# Fitting a helical minibinder to GrpE

The starting design is a 67-residue minibinder whose three helices lie against a largely helical, nonpolar surface of protein GrpE from the Parcubacteria group. Every structure and binding outcome here comes from computation, not experiment.

Target: MTPEHQQKDEHQPTEIEKLQKQAEEYLDGWKRAKADYLNQKKEFEKREKEVVQFANAGLIIELIPIYNHLKLALKHKPAHQDTAHWVKGIEHIAQELKTFFSQMGIEEIPTKGQKFNTDQHEAVAHEKREGIEHDVIIEEVEPGYMMLGKTIHPAKVKVAQ

Starting binder: MEEELSEEEKEEAVRTAARTLREIRRKAKSGSISRREAARQILEILRFLFRVAGFPELFDRFLRRLQ

Folding the sequences together gives this model.
Amino acid sequence: MTPEHQQKDEHQPTEIEKLQKQAEEYLDGWKRAKADYLNQKKEFEKREKEVVQFANAGLIIELIPIYNHLKLALKHKPAHQDTAHWVKGIEHIAQELKTFFSQMGIEEIPTKGQKFNTDQHEAVAHEKREGIEHDVIIEEVEPGYMMLGKTIHPAKVKVAQ
Amino acid sequence: MEEELSEEEKEEAVRTAARTLREIRRKAKSGSISRREAARQILEILRFLFRVAGFPELFDRFLRRLQ
Repeated sequence: MTPEHQQKDEHQPTEIEKLQKQAEEYLDGWKRAKADYLNQKKEFEKREKEVVQFANAGLIIELIPIYNHLKLALKHKPAHQDTAHWVKGIEHIAQELKTFFSQMGIEEIPTKGQKFNTDQHEAVAHEKREGIEHDVIIEEVEPGYMMLGKTIHPAKVKVAQ
Repeated sequence: MEEELSEEEKEEAVRTAARTLREIRRKAKSGSISRREAARQILEILRFLFRVAGFPELFDRFLRRLQ
């Protein structure tokens, strides 16, 4: 008795047809897996670049204190006179830097008159100040910065007691 | 040995730095340079400005804090 007597039914797929269907299903699966892999690879590469850019943005924000210290040093230079136009030109450069940081989503943290917020501020002193509500920031001692809603450097502030 | 610039030379140097910074900003906004490259170029502008102002050693102190 041979299997060939039993396979004359028209509706039943042959072994070749079953194998072809399986091969098509595996090929489709492989194509989907390959596409997913390529997409995941692109996303990983994008995230890697974003991590580097975020770290470099943190470096850029450190440039503001350096530049502001340059301005301060120039103002207190012993032989310095207020007639030096190039000194005033440095203030224009500060504004260009602030514009650049804003383009990158780096903003100063609001301080004076704001309620103290431990996520954004670091209290370096507490003082009683008549007419000012408890936990309101009286003075900014050191500026703070945020990027994309996250604090990069907390602002150092004096807070009403 | 570095010779101190005249006041007129300092003024031109600061104008040049301001133009260079505006170009760096444009290139970073358009994507022509990376944020890291922009930071490097800005850092060199600041180094130059400290030298123009007569405080090159003060810049070196800040640079060590970044590293």

The binder's first helix runs from the target's His85 and Trp86 to its Phe100 and Gln103. The second covers the target's Leu59, Leu63, Ile66 and Leu70, and the third lies by target Ile66 and His69. Each trial changes binder residues in the best design so far and is judged against that design.

## Along the first helix

Trial 1. What happens with glycine in place of Ala18 and tyrosine in place of Ala28?

Prediction: Computed binding goes up, and both changes are kept. Tyr28 lies against the target's Phe100 and Met104, where alanine only grazed Phe100. Gly18 loosens contact with target Ile93, and binder Arg25 loses its salt bridge to target Glu96. The ring's added coverage plausibly outweighs these losses, though neither change is tested alone.

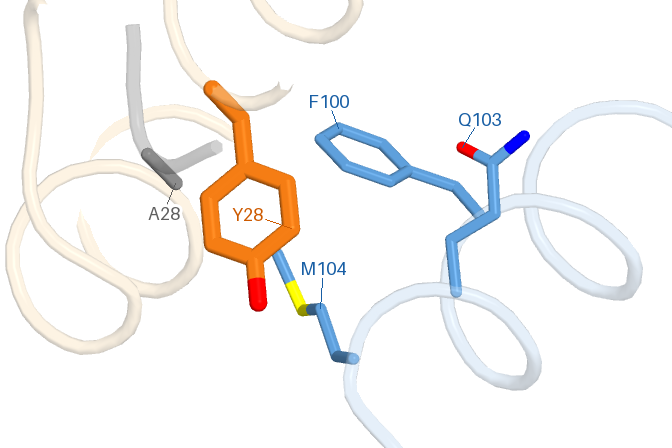
Tyrosine (new, orange) in place of Ala28 (old, gray), with the target's Phe100, Gln103 and Met104 in blue. The close-ups each come from a single predicted structure, whose polar contacts are dashed; the text goes by what most predictions agree on, which may be fewer bonds.

Trial 2. How about phenylalanine in place of Lys10, methionine in place of Leu21 and isoleucine in place of Val52?

Prediction: Predicted affinity falls sharply, so the changes are dropped. Lys10 and Val52 originally touch target Trp86, and Leu21 meets target Glu96, Leu97 and Phe100. The variant cannot be placed reliably, leaving the cause unclear.

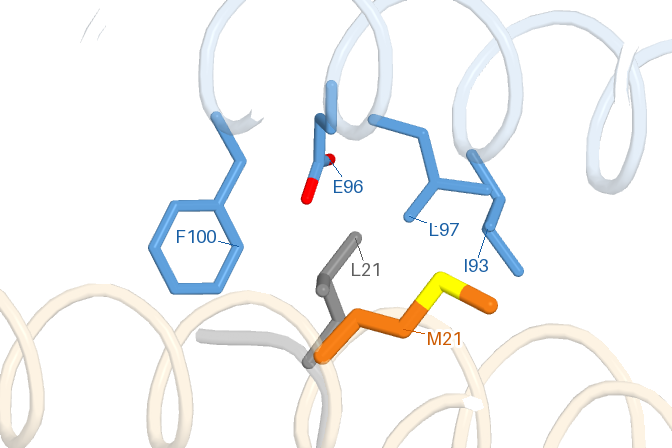
Methionine in place of Leu21, overlaid on the earlier pose beside target Ile93, Glu96, Leu97 and Phe100.

## The central nonpolar patch and its borders

Trial 3. What follows from glycine in place of Ala39 and phenylalanine in place of Leu46?

Prediction: Computed binding holds about level, and neither change stays. Phe46 trades target Ile66 for Leu63, Tyr67 and Leu97, while Gly39 only skims target Leu59. Binder Arg35 and Phe59 also lose contacts, so gains and losses may cancel.

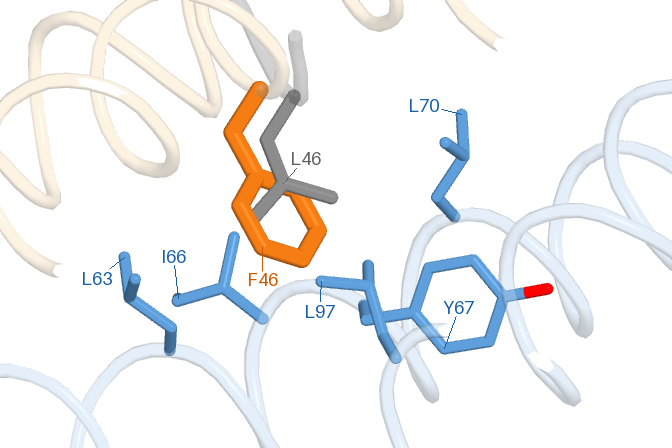
Phenylalanine in place of Leu46, among target Leu63, Ile66, Tyr67, Leu70 and Leu97.

Trial 4. And valine in place of both Ala38 and Ala39, with tyrosine in place of Phe59?

Prediction: Predicted affinity barely moves; nothing is kept. Val38 rests on target Phe100, Val39 adds target Leu63, and Tyr59 still meets target Ile66. Perhaps offsetting these gains, binder Arg35 loses its hydrogen bond to the target's Met104 backbone.

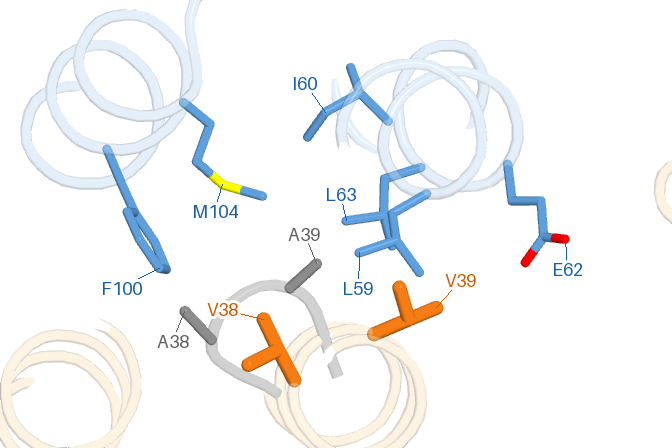
Valine in place of Ala38 and Ala39, facing target Leu59, Leu63, Phe100 and Met104.

Trial 5. What of arginine in place of Lys10, aspartate in place of Arg35 and tryptophan in place of Phe50?

Prediction: The variant underperforms in silico and is set aside. Short, charged Asp35 touches target Asn56, giving up arginine's reach to target Ile60, Met104 and Met147. Trp50 loses target Ile66, while Arg10 stays on target Trp86. Reduced nonpolar coverage is a likely cost.

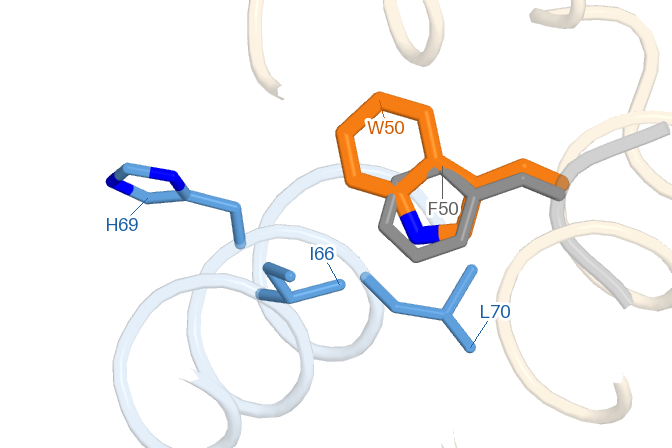
Tryptophan in place of Phe50, beside target Ile66, His69 and Leu70.

Trial 6. How does the binder fare with proline in place of Glu7, glutamine in place of Ala38 and leucine in place of Phe59?

Prediction: Computed binding goes down, and all three are discarded. Pro7 loses a faint contact around target Trp86, and the smaller Leu59 no longer reaches target Ile66. Gln38 meets target Phe100, but binder Leu21 and Ile24 come off that ring, possibly a poor exchange.

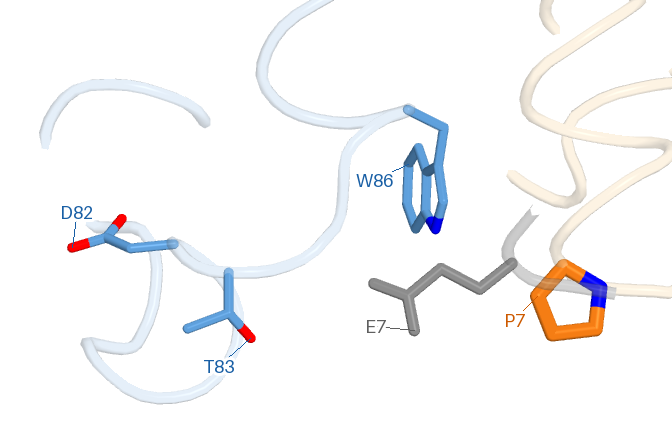
Proline in place of Glu7, with target Asp82, Thr83 and Trp86.

Trial 7. What comes of methionine in place of Arg35, glycine in place of Ala39 and glutamine in place of Phe62?

Prediction: Predicted affinity rises, making this the best design so far. Met35 lies against target Asn56, Ala57 and Met104, without arginine's backbone hydrogen bond. Gln62 keeps target Ile66 and His69 and adds a hydrogen bond to the histidine. Gly39 eases off target Leu59, while binder Leu46 gains target Leu63. Closer packing and the new hydrogen bond may both contribute.

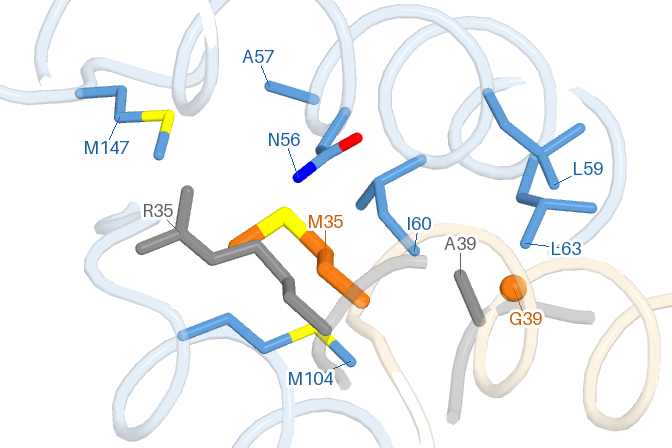
Methionine in place of Arg35 and glycine in place of Ala39, near target Asn56, Ala57, Leu59 and Met104.

## From the target's Trp86 to its Met104

Trial 8. What about arginine in place of Leu21, and glutamine in place of both Arg22 and Ala53?

Prediction: The set is predicted to weaken binding greatly and is rejected. No dependable arrangement emerges. Arg21 would bring charge against target Leu97 and Phe100, and neutral Gln22 cannot keep the salt bridge to target Glu96. Either could matter, as could disturbing Ala53's backbone hydrogen bond to target Lys77.

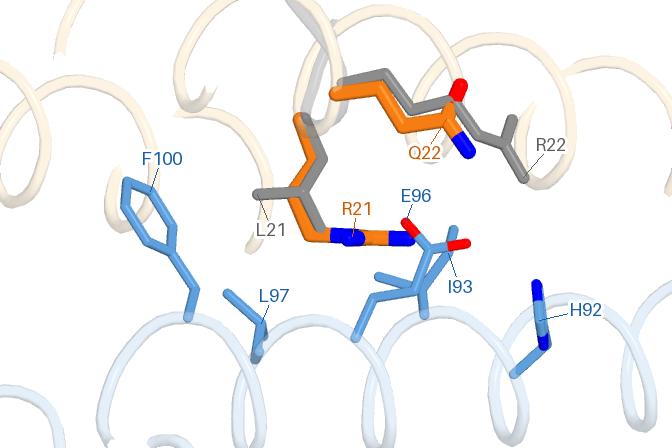
Arginine in place of Leu21 and glutamine in place of Arg22, overlaid on the earlier pose near target Glu96, Leu97 and Phe100.

Trial 9. Where do leucine in place of Glu7, tyrosine in place of Lys10 and asparagine in place of Leu46 lead?

Prediction: Predicted affinity is far lower; none is retained. Beforehand, Glu7 and Lys10 engage target Trp86, and Leu46 sits on target Leu63 and Ile66. Burying a polar amide in that oily patch is probably costly, but the modelled complex is too uncertain to tell.

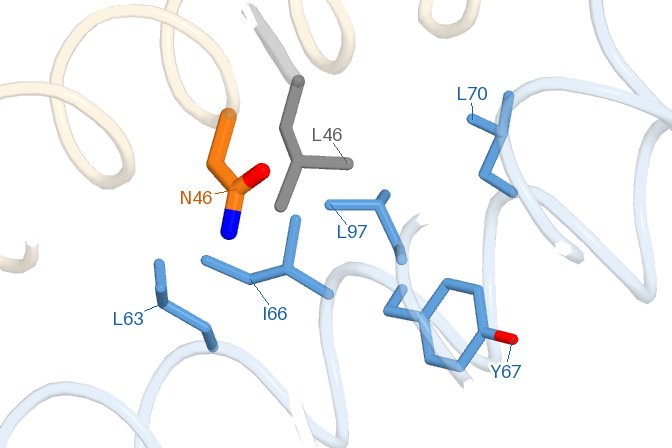
Asparagine in place of Leu46, overlaid on the earlier pose among target Leu63, Ile66, Tyr67, Leu70 and Leu97.

Trial 10. What would you expect from histidine in place of Arg25, glutamine in place of Met35 and tryptophan in place of Leu49?

Prediction: Computed binding goes down steeply, and the set is dropped. Leu49 normally nestles among target Leu70, Ile90 and Ile93, where tryptophan may not fit. Gln35 would add polarity by target Met104, and His25 alters a contact with target Phe100. Without a trustworthy structure, blame stays unassigned.

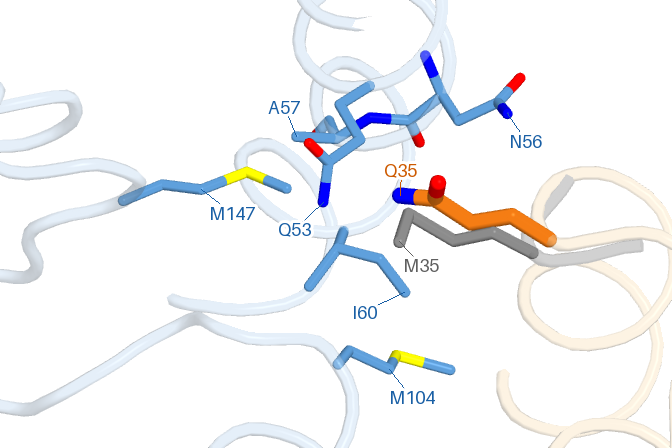
Glutamine in place of Met35, overlaid on the earlier pose by target Asn56, Ala57, Met104 and Met147.

Trial 11. How about lysine in place of Arg22 and valine in place of Ala53?

Prediction: Predicted affinity is much the same, so neither is adopted. Lys22 touches target Glu96 without the salt bridge. Val53 exchanges the backbone hydrogen bond to target Lys77 for contact with target Trp86, which may compensate.

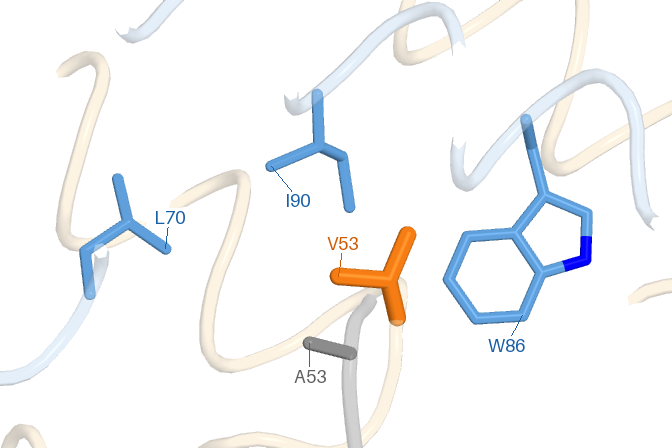
Valine in place of Ala53, with target Leu70, Trp86 and Ile90.

## Around the target's Leu63, Ile66 and Phe100

Trial 12. What do serine in place of Gly18 and arginine in place of Leu43 do?

Prediction: Computed binding hardly shifts, and neither stays. Ser18 meets target Ile93 more fully. Arg43 keeps target Leu63 and adds Leu59, its hydrocarbon stem perhaps standing in for leucine.

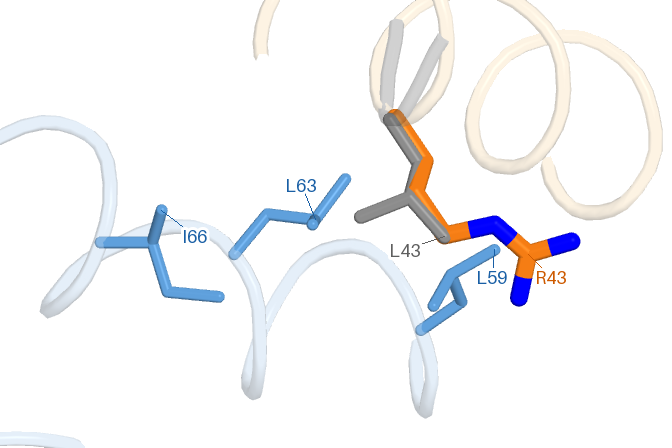
Arginine in place of Leu43, beside target Leu59, Leu63 and Ile66.

Trial 13. And aspartate in place of Ala17, valine in place of Arg25 and methionine in place of Gly39?

Prediction: The variant roughly ties in silico and is not kept. Met39 reaches target Ile60, Leu63 and Phe100, but binder Leu21 and Ile24 lose that ring, suggesting packing is merely redistributed. Asp17 and Val25 match their predecessors' contacts.

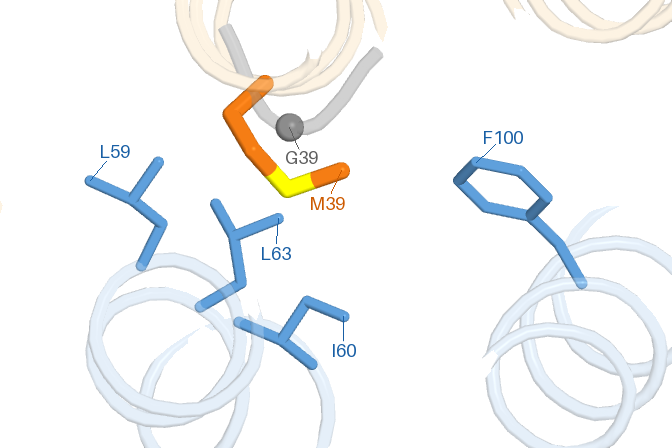
Methionine in place of Gly39, among target Leu59, Ile60, Leu63 and Phe100.

Trial 14. What happens with isoleucine in place of both Glu7 and Gln62, and glutamine in place of Arg25?

Prediction: Predicted affinity is about unchanged; nothing carries forward. The isoleucines forfeit hydrogen bonds to target Trp86 and His69, though Ile62 still covers target Ile66 and His69, and Gln25 still meets target Phe100. Those bonds appear dispensable here.

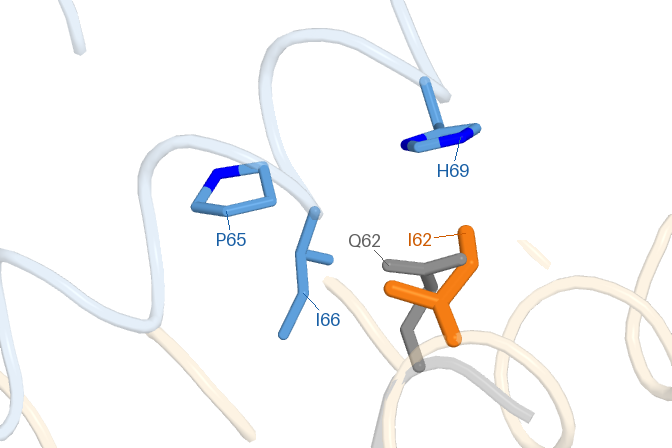
Isoleucine in place of Gln62, near target Pro65, Ile66 and His69.

Trial 15. What of arginine in place of Tyr28, methionine in place of Phe50 and leucine in place of Val52?

Prediction: Computed binding stays about even, and the changes are left behind. Arg28 gives up target Met104 and Met50 gives up target Ile66. The longer Leu52 adds target Ile90 alongside Trp86, possibly balancing the losses.

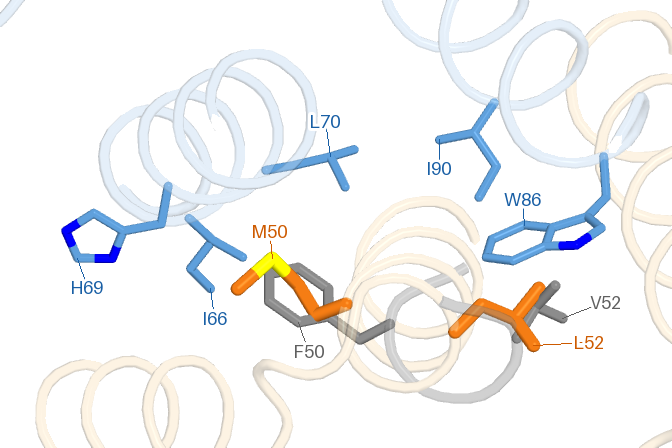
Methionine in place of Phe50 and leucine in place of Val52, facing target Ile66, His69, Leu70, Trp86 and Ile90.

Trial 16. How do histidine in place of Arg25, leucine in place of Ile42 and phenylalanine in place of Leu46 fare?

Prediction: The variant outperforms the best design so far in silico and replaces it. Phe46 keeps target Leu63 and Ile66 and adds Tyr67, Leu70 and Leu97. Leu42 releases target Leu97, and His25 adds a hydrogen bond to target Gln103. Since trial 3 included Phe46 without a net gain, its neighbors may matter: perhaps Leu42 makes room for the ring.

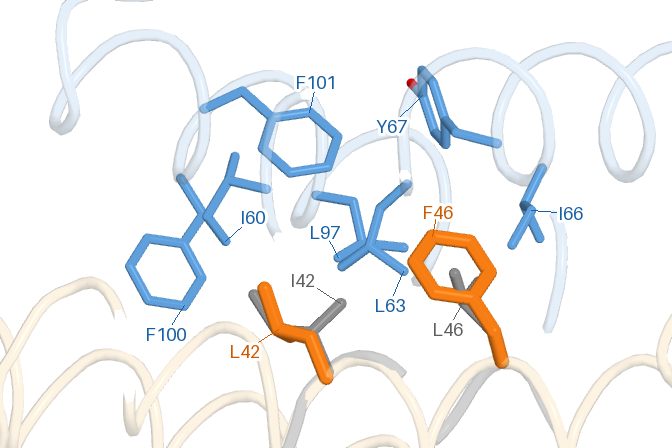
Phenylalanine in place of Leu46 and leucine in place of Ile42, among target Leu63, Ile66, Tyr67, Leu97 and Phe100.

Trial 17. What follows from asparagine in place of Lys29, methionine in place of Leu58 and tyrosine in place of Gln62?

Prediction: Together they are predicted to weaken binding, and are dropped. Tyr62 hydrogen-bonds to target His69, but Met58 leaves that histidine and binder Phe46 loses target Leu70. Asn29, like lysine, only brushes target Gln103. Lost packing may outweigh the new bond.

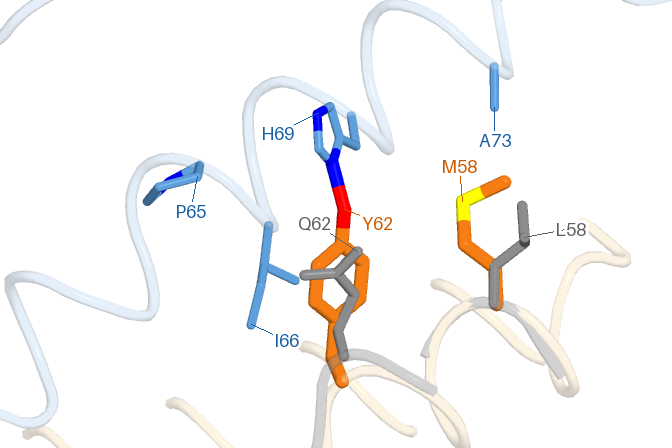
Tyrosine in place of Gln62 and methionine in place of Leu58, near target Pro65, Ile66, His69 and Ala73.

## The whole interface

The best design overall comes from trial 16 and also carries the changes from trials 1 and 7. Its predicted affinity is far higher than the starting design's, and its interface is modelled with confidence.

Final binder: MEEELSEEEKEEAVRTAGRTLREIHRKYKSGSISMREAGRQLLEIFRFLFRVAGFPELFDRQLRRLQ

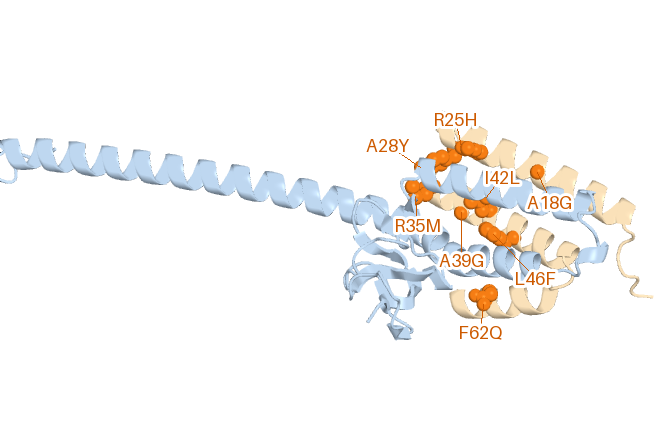
The final complex, with the target pale blue, the binder pale orange and side chains that differ from the start as orange spheres.

What does this target want? The predictions favor a nonpolar center: binder Leu42, Phe46, Leu49 and Phe50 together cover the target's Leu63, Ile66, Leu70, Ile93 and Leu97. Nearby, the binder's aliphatic Leu21 and Ile24, aromatic Tyr28 and flexible Met35 cover the patch formed by target Phe100 and Met104. Small glycines suffice at binder positions 18 and 39, though larger residues are tolerated.

Polar side chains suit the rim, where binder Glu7, Arg22 and His25 pair with target Trp86, Glu96 and Gln103, respectively, though no single bond is shown to be essential.

Because the changes come in groups, the cautions are inferences. The predictions favor keeping charge away from binder position 21, polar groups from 46, aspartate from 35 and very bulky rings from 49, and retaining an aromatic ring at 59. They also favor new contacts that leave the existing packing around target Phe100 and Ile66 intact.